# Fitting a minibinder to cytochrome C

Our starting design was a 90-residue minibinder that sat with its second helix against an acidic, helical face of cytochrome C. Every structure here, and every gain, loss or tie, was a computational estimate rather than a measurement.

The target: MQPVVSIKELMDSTVDPAADGVWDAVGTITTASGVDHHQPRSDEEWQAVRRHAVTLAEAMNLVMLDGRHAAPTGTRPGLGEQAPAQIEAAIRANPAQFDQFATATRDVAIDMVRAIDRHDVDAVMKLGGTLDDRCESCHVTYWYPNSPRPKT

The starting binder: MSLVDIALRSLGGELVEVEGRKAYKFKASFFLLKRIQKSLKALDVRRILVQDPYSGEREVVDVNDDDAPAIMRVNASGYIEILMDGVKLQ

Co-folded model of the target and the binder:
Amino acid sequence: MQPVVSIKELMDSTVDPAADGVWDAVGTITTASGVDHHQPRSDEEWQAVRRHAVTLAEAMNLVMLDGRHAAPTGTRPGLGEQAPAQIEAAIRANPAQFDQFATATRDVAIDMVRAIDRHDVDAVMKLGGTLDDRCESCHVTYWYPNSPRPKT
Amino acid sequence: MSLVDIALRSLGGELVEVEGRKAYKFKASFFLLKRIQKSLKALDVRRILVQDPYSGEREVVDVNDDDAPAIMRVNASGYIEILMDGVKLQ
Repeated sequence: MQPVVSIKELMDSTVDPAADGVWDAVGTITTASGVDHHQPRSDEEWQAVRRHAVTLAEAMNLVMLDGRHAAPTGTRPGLGEQAPAQIEAAIRANPAQFDQFATATRDVAIDMVRAIDRHDVDAVMKLGGTLDDRCESCHVTYWYPNSPRPKT
Repeated sequence: MSLVDIALRSLGGELVEVEGRKAYKFKASFFLLKRIQKSLKALDVRRILVQDPYSGEREVVDVNDDDAPAIMRVNASGYIEILMDGVKLQ
């Protein structure tokens, strides 16, 4: 089985929209008209969120498929990113570590599906934060390895 | 307290004081920065003043720029501070 698209294209087309779908399903939204405590309120709305979480989990399996390039040929690095060739080299140097990042993200998505099946808004909100941490950890390792660290 | 204050607190912003100026501190993760952008857009915020708490460097960020989360993330040392006196509405 060969990958169809690069990691960048998979993020843009599948991973990012699915994560946004889950993340946007719950939370406090403040507008000029007031504060809205957004959450799914029907079985249909819960099922829509569930489809996002399932898509995210399966997309993390696709991320681990061998032979996937970091970006389309000729892609310039994004703002602050290392070059695609450097990302690929870092993955080749330790593919098990790359898979551990993807698996850790997938596991959060699976936990999200379970929380959604329970209609547990608080768990979905907390898992959204955990998902953010998992995504960030991978991106810092491969895309932004030279980012300055905060002084503690 | 303004609607912008409420929004930033609701997103988990830590109220801090920087050289006598009111600010909200956030972890500079891409997803959180996207949520911050979305909330600020909904409040008709046009521009914000962002500071790196480590270096002290400041940047005016256009909230309507599709690249705003990426700009804030790559310029940050892991955290950002949004200086409240630098918030500009439409």

In the middle of the interface, binder K34 and K38 formed salt bridges with target D20 and D24, while binder R35 lay against target W23. Nearby, binder S29 hydrogen-bonded to target D132. On one flank, the binder's first helix rested on the target strand around T30. On the other, its third helix met the target loop around L79.

## The central helix and the target strand

We begin with R35F, which replaced the arginine lying against target W23. Applied to the running best, here the starting design, it was predicted to disfavor binding. No reliable pose emerged, so the contacts offered no explanation, though a positive side chain may suit these acidic surroundings better than a hydrophobic ring. R35 stayed.

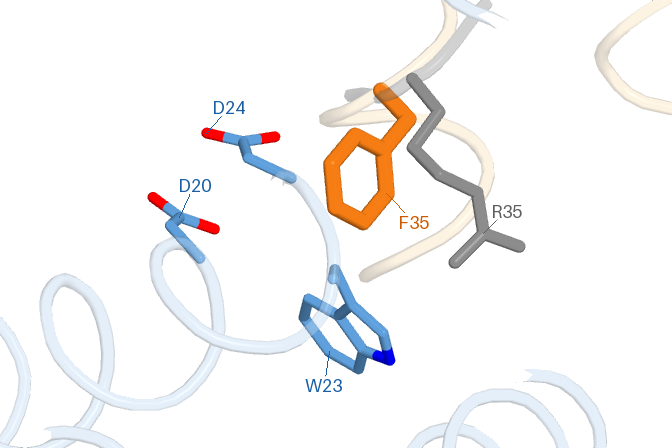
R35F near target D20, W23 and D24, with the old side chain gray, the new one orange and target residues blue. Only one of the repeated predictions is pictured each time, with dashes for its possible hydrogen bonds; some don't hold up in repeat predictions, and the text doesn't count them.

L43M changed a leucine touching target T30 and T31. Against the running best, the computed binding outcome was a wash. Methionine touched the same threonines, suggesting that either hydrophobic side chain could serve. Contacts appeared elsewhere with target V35 and L79, but the edit was not kept.

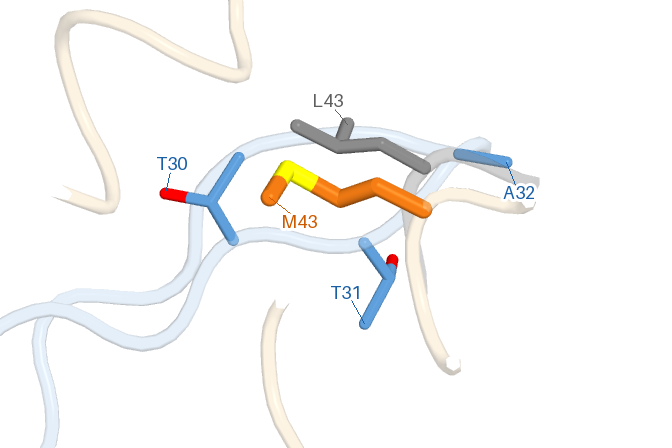
L43M beside target T30, T31 and A32.

The next design combined F31L and K34R, where phenylalanine had touched target C135 and lysine had paired with target D20. In the prediction, this variant seemed to bind more strongly than the running best. The binder shifted, setting its L31 against target W23 and D132 and its F30 against target E136 and H139, and both made backbone hydrogen bonds with target D132. Binder R34 bridged target D20 and D24, as arginine's broad charged group can. Either edit may have been responsible, and both were carried forward.

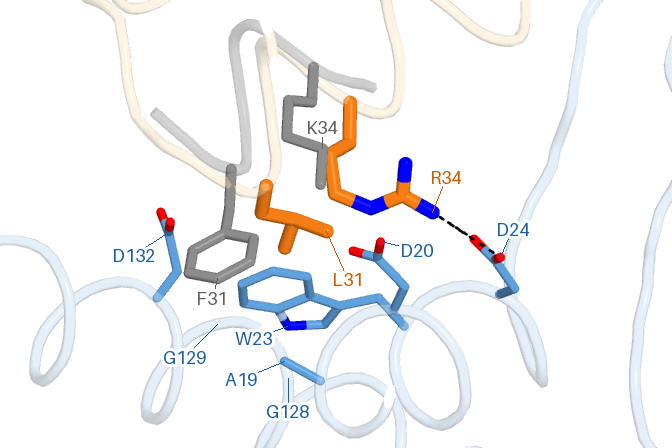
F31L and K34R among target D20, W23, D24 and D132.

A7T and K27N altered an alanine resting on target T30 and a lysine grazing target T152. Predicted binding strength seemed lower than for the running best. Binder T7 hydrogen-bonded to target T30, while binder N27 found no lasting partner. The pose moved, and binder F30 lost its contacts with target D132, E136 and H139, which perhaps outweighed the new bond. Both edits were dropped.

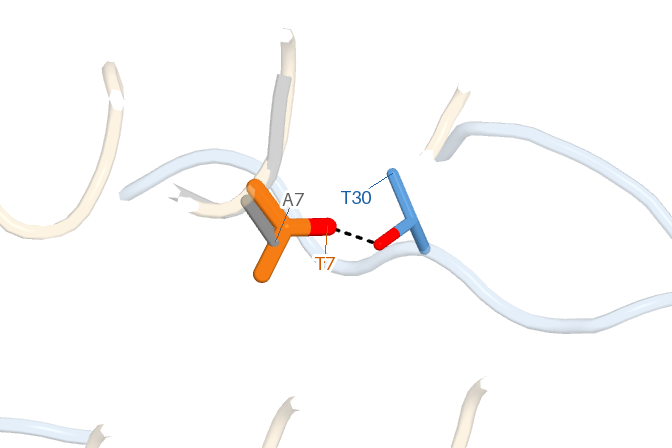
A7T beside target T30, with the old binder overlaid on the new pose.

## Around the tryptophan and its acidic neighbors

F30D replaced a ring nestled among target W23, C135, E136 and H139. For modelled binding, it was harmful. The aspartate hydrogen-bonded to target H139 and made a backbone bond with target E136, but also brought negative charge near that glutamate. Binder R34 lost its packing against target D20 and W23. In this setting, the polar contacts apparently did not repay the lost packing, and binder F30 stayed.

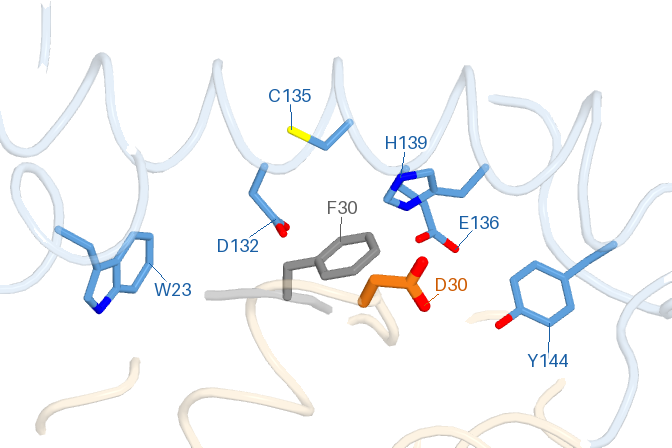
F30D among target W23, C135, E136 and H139.

K38H and R73W changed the lysine paired with target D24 and an arginine brushing target L79. Together they were predicted to be strongly unfavorable for binding, and neither was kept. The variant could not be placed with confidence. A lost salt bridge or the tryptophan's bulk might have been responsible.

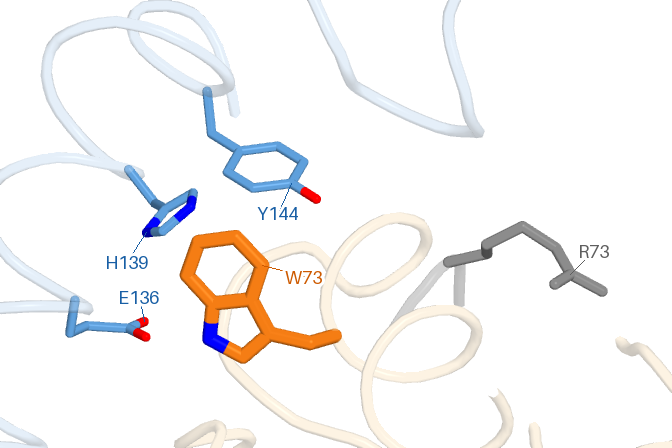
R73W near target E136, H139 and Y144, with the variant overlaid on the earlier pose.

L31H and K38N replaced the leucine against target W23 and D132 and, again, the lysine paired with target D24. Applied to the running best, they disfavored computed binding. Binder H31 touched target W23 and C135 but lacked the backbone bond to target D132, and binder N38 made no stable contact. Either loss could have mattered in the shifted pose, and the design was set aside.

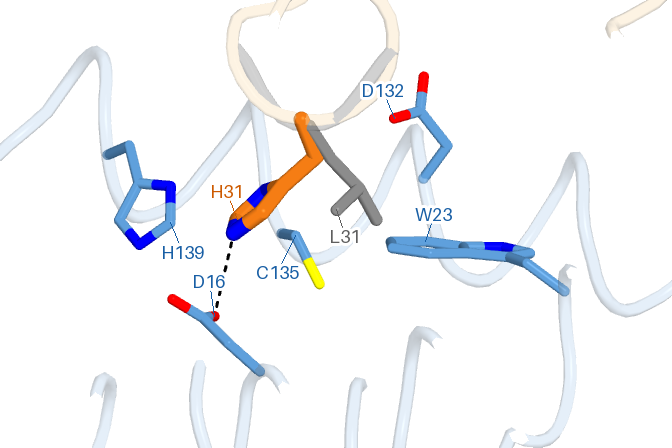
L31H near target W23, D132 and C135, with the old binder overlaid on the new pose.

K38A changed the same lysine, this time with S77E at a serine skimming target residues 147 to 150. The predicted outcome, compared with the running best, was a loss. Binder E77 reached target P148, but the salt bridge to target D24 disappeared, and binder F30 slipped off target E136 and H139. Neither edit was kept. The setbacks at binder position 38 suggested that its charge mattered, although no design changed it alone.

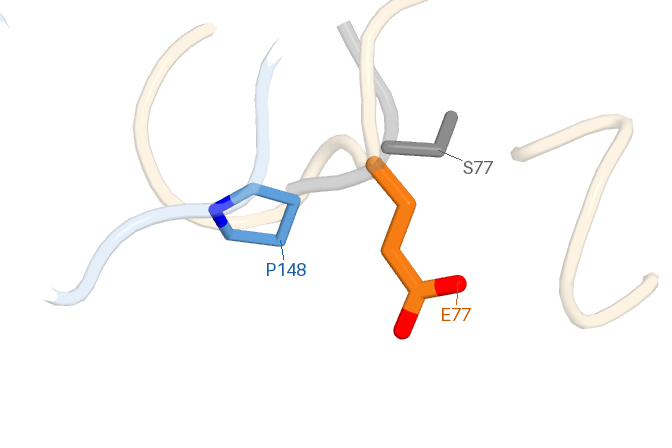
S77E beside target P148, with the old binder overlaid on the new pose.

F30D then returned alongside L31N and I71K. The phenylalanine and leucine had both contacted target W23 and D132, while the isoleucine had no regular partner. This variant was predicted to bind more strongly than the running best, and all three edits were kept. In an adjusted pose, binder D30 hydrogen-bonded to target Y144, though it still lay near the like charge of target E136. Binder N31 and R35 touched target W23, and binder K71 reached target L79. Since F30D alone had lost ground, its companions probably either accommodated the aspartate or outweighed its cost.

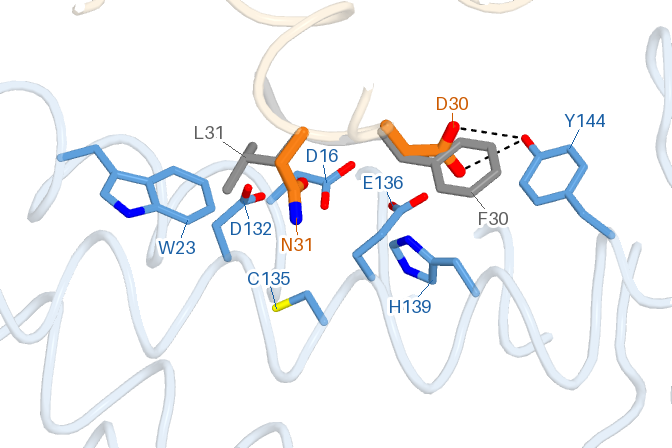
F30D and L31N among target W23, D132, E136 and Y144, with the old binder overlaid on the new pose.

## The flanking helices

N75L changed a third-helix residue with no sustained target contact. Modelled binding strength seemed higher than for the running best, and the edit was carried forward. The leucine made no sustained contact either, although binder K38 gained a salt bridge to target D20. The local contacts did not explain the gain. Leucine favors helices more than asparagine does, so it may have steadied the binder.

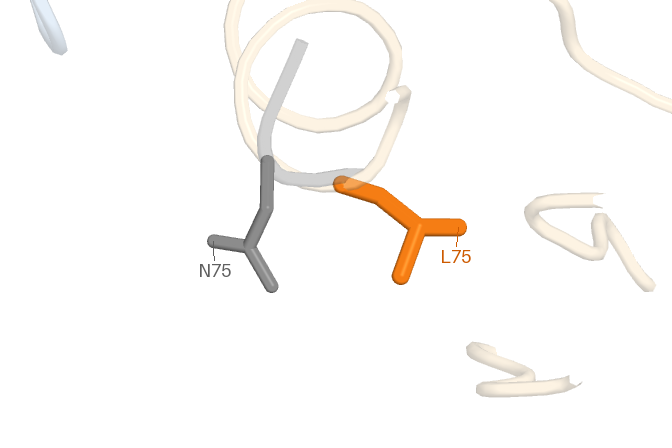
N75L, with the old binder overlaid on the new pose and no target residue near enough to draw.

I6L and D67N altered an isoleucine against target I29 and an aspartate just reaching target L79. For predicted binding, the pair was inconsequential and was not retained. Binder L6 only grazed the target strand, while binder N67 settled against target L79, so small changes may have offset each other.

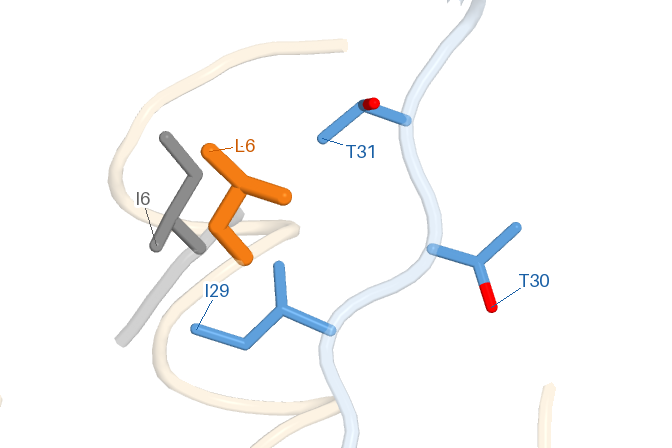
I6L beside target I29, T30 and T31.

## The start of the central helix

N31Y and L83F replaced the asparagine on target W23 and a strand leucine with no consistent target contact. The pair was computed to be highly unfavorable for binding and was discarded. Yet binder Y31 touched target A19 and W23 and hydrogen-bonded to target D20, while binder F83 remained unengaged. Those contacts did not account for so large a loss. The bigger side chains may have strained the interface or the binder's own fold.

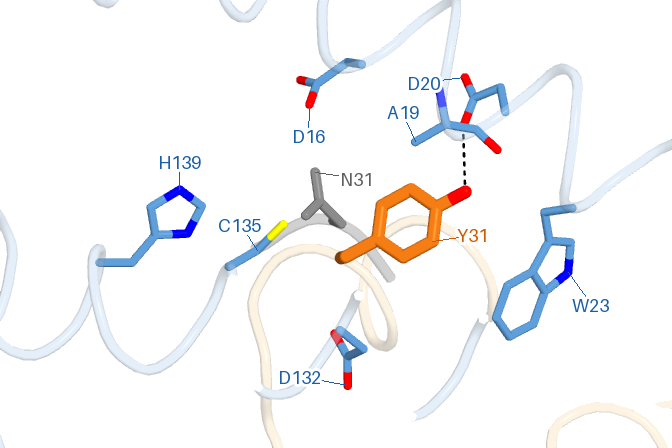
N31Y among target A19, D20, W23 and D132.

S29T and L32N changed a serine that bonded to target D132 and touched target E136, and a leucine in glancing contact with target D132. Applied to the running best, they favored predicted binding, and both were kept. Binder T29 preserved the serine's contacts and added packing against target D132, plausibly through its extra methyl group. Binder N32 remained peripheral, but binder N31 gained a hydrogen bond to that same aspartate. A closer fit there may explain the pair's benefit.

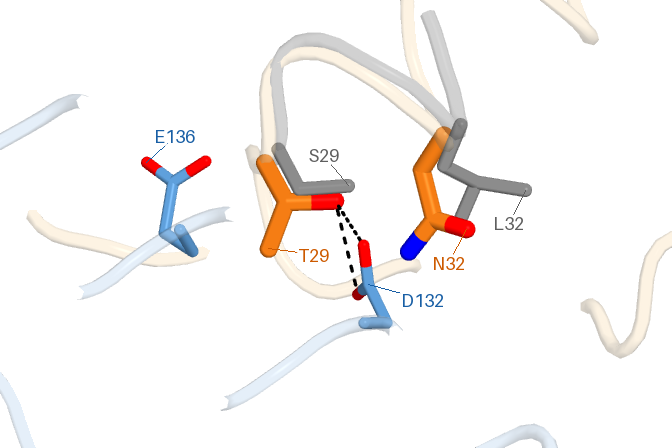
S29T and L32N beside target D132 and E136.

## The target's loops

S77Y replaced a serine lightly touching target R149. Against the running best, the modelled outcome was a wash. The tyrosine lay along target P148, R149 and P150 and made a backbone hydrogen bond with the arginine, which binder A28 and R73 also reached. Holding a possibly mobile loop may have cost as much as it returned. The serine stayed.

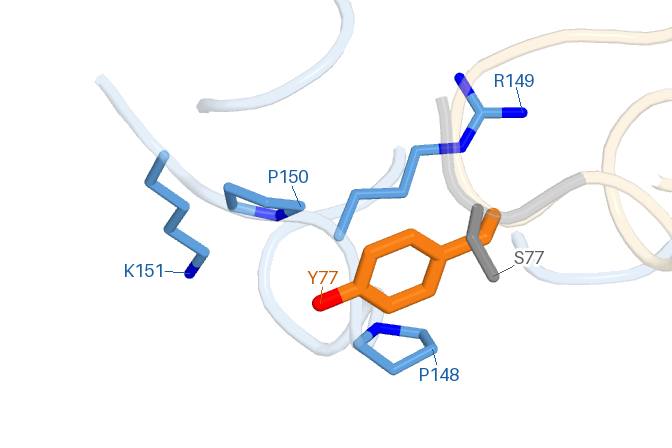
S77Y along target P148, R149, P150 and K151.

R9K and V74I altered an arginine grazing target T30 and a valine resting on target L79. In the prediction, this variant seemed to bind about as strongly as the running best. Binder K9 remained at the margin and binder I74 still met target L79, so these conservative edits probably changed little. Neither was kept.

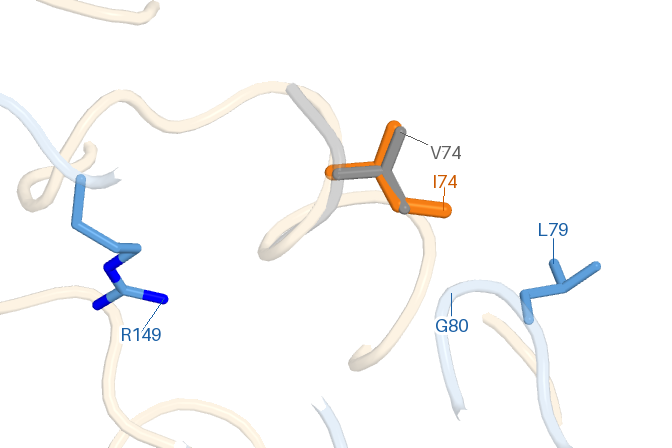
V74I near target L79, G80 and R149.

## What this surface wanted

The best design overall carried S29T, F30D, L31N (originally F31), L32N, K34R, I71K and N75L, and it was predicted to bind far better than the start.

Its sequence: MSLVDIALRSLGGELVEVEGRKAYKFKATDNNLRRIQKSLKALDVRRILVQDPYSGEREVVDVNDDDAPAKMRVLASGYIEILMDGVKLQ

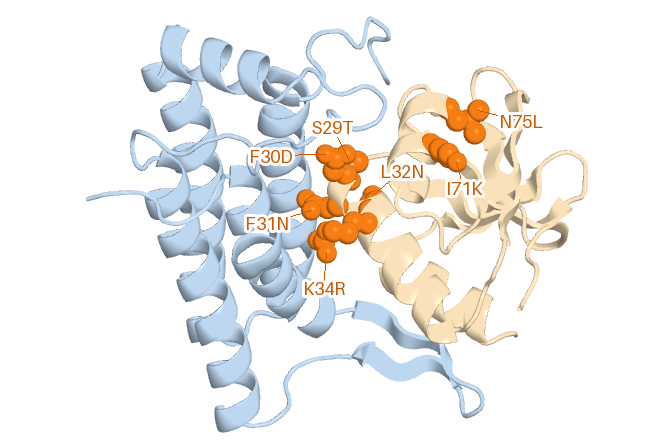
The whole final complex, with the target pale blue, the binder pale orange and side chains that differ from the start as orange spheres.

The predictions favored a positively charged face on the central helix, with binder R34, R35 and K38 meeting the acidic patch of target D16, D20 and D24. Every design that replaced R35 or K38 lost ground.

Beside that face, they favored compact polar side chains. Binder T29 and N31 hydrogen-bonded to target D132, with the asparagine also against target W23, and binder D30 bonded to target H139 and Y144. That aspartate appeared in an improved design only in company with other edits. Rings at binder position 31 looked best avoided, although none was tested in isolation.

On the flanks, the favored design kept hydrophobic binder M1 and I6 against target T30 and gathered binder D67, A70, K71 and V74 around target L79. Binder R73 paired with target E136, and leucine was preferred to asparagine at binder position 75 despite lacking a lasting target contact. Conservative swaps and extra loop contacts at these edges brought no predicted gain.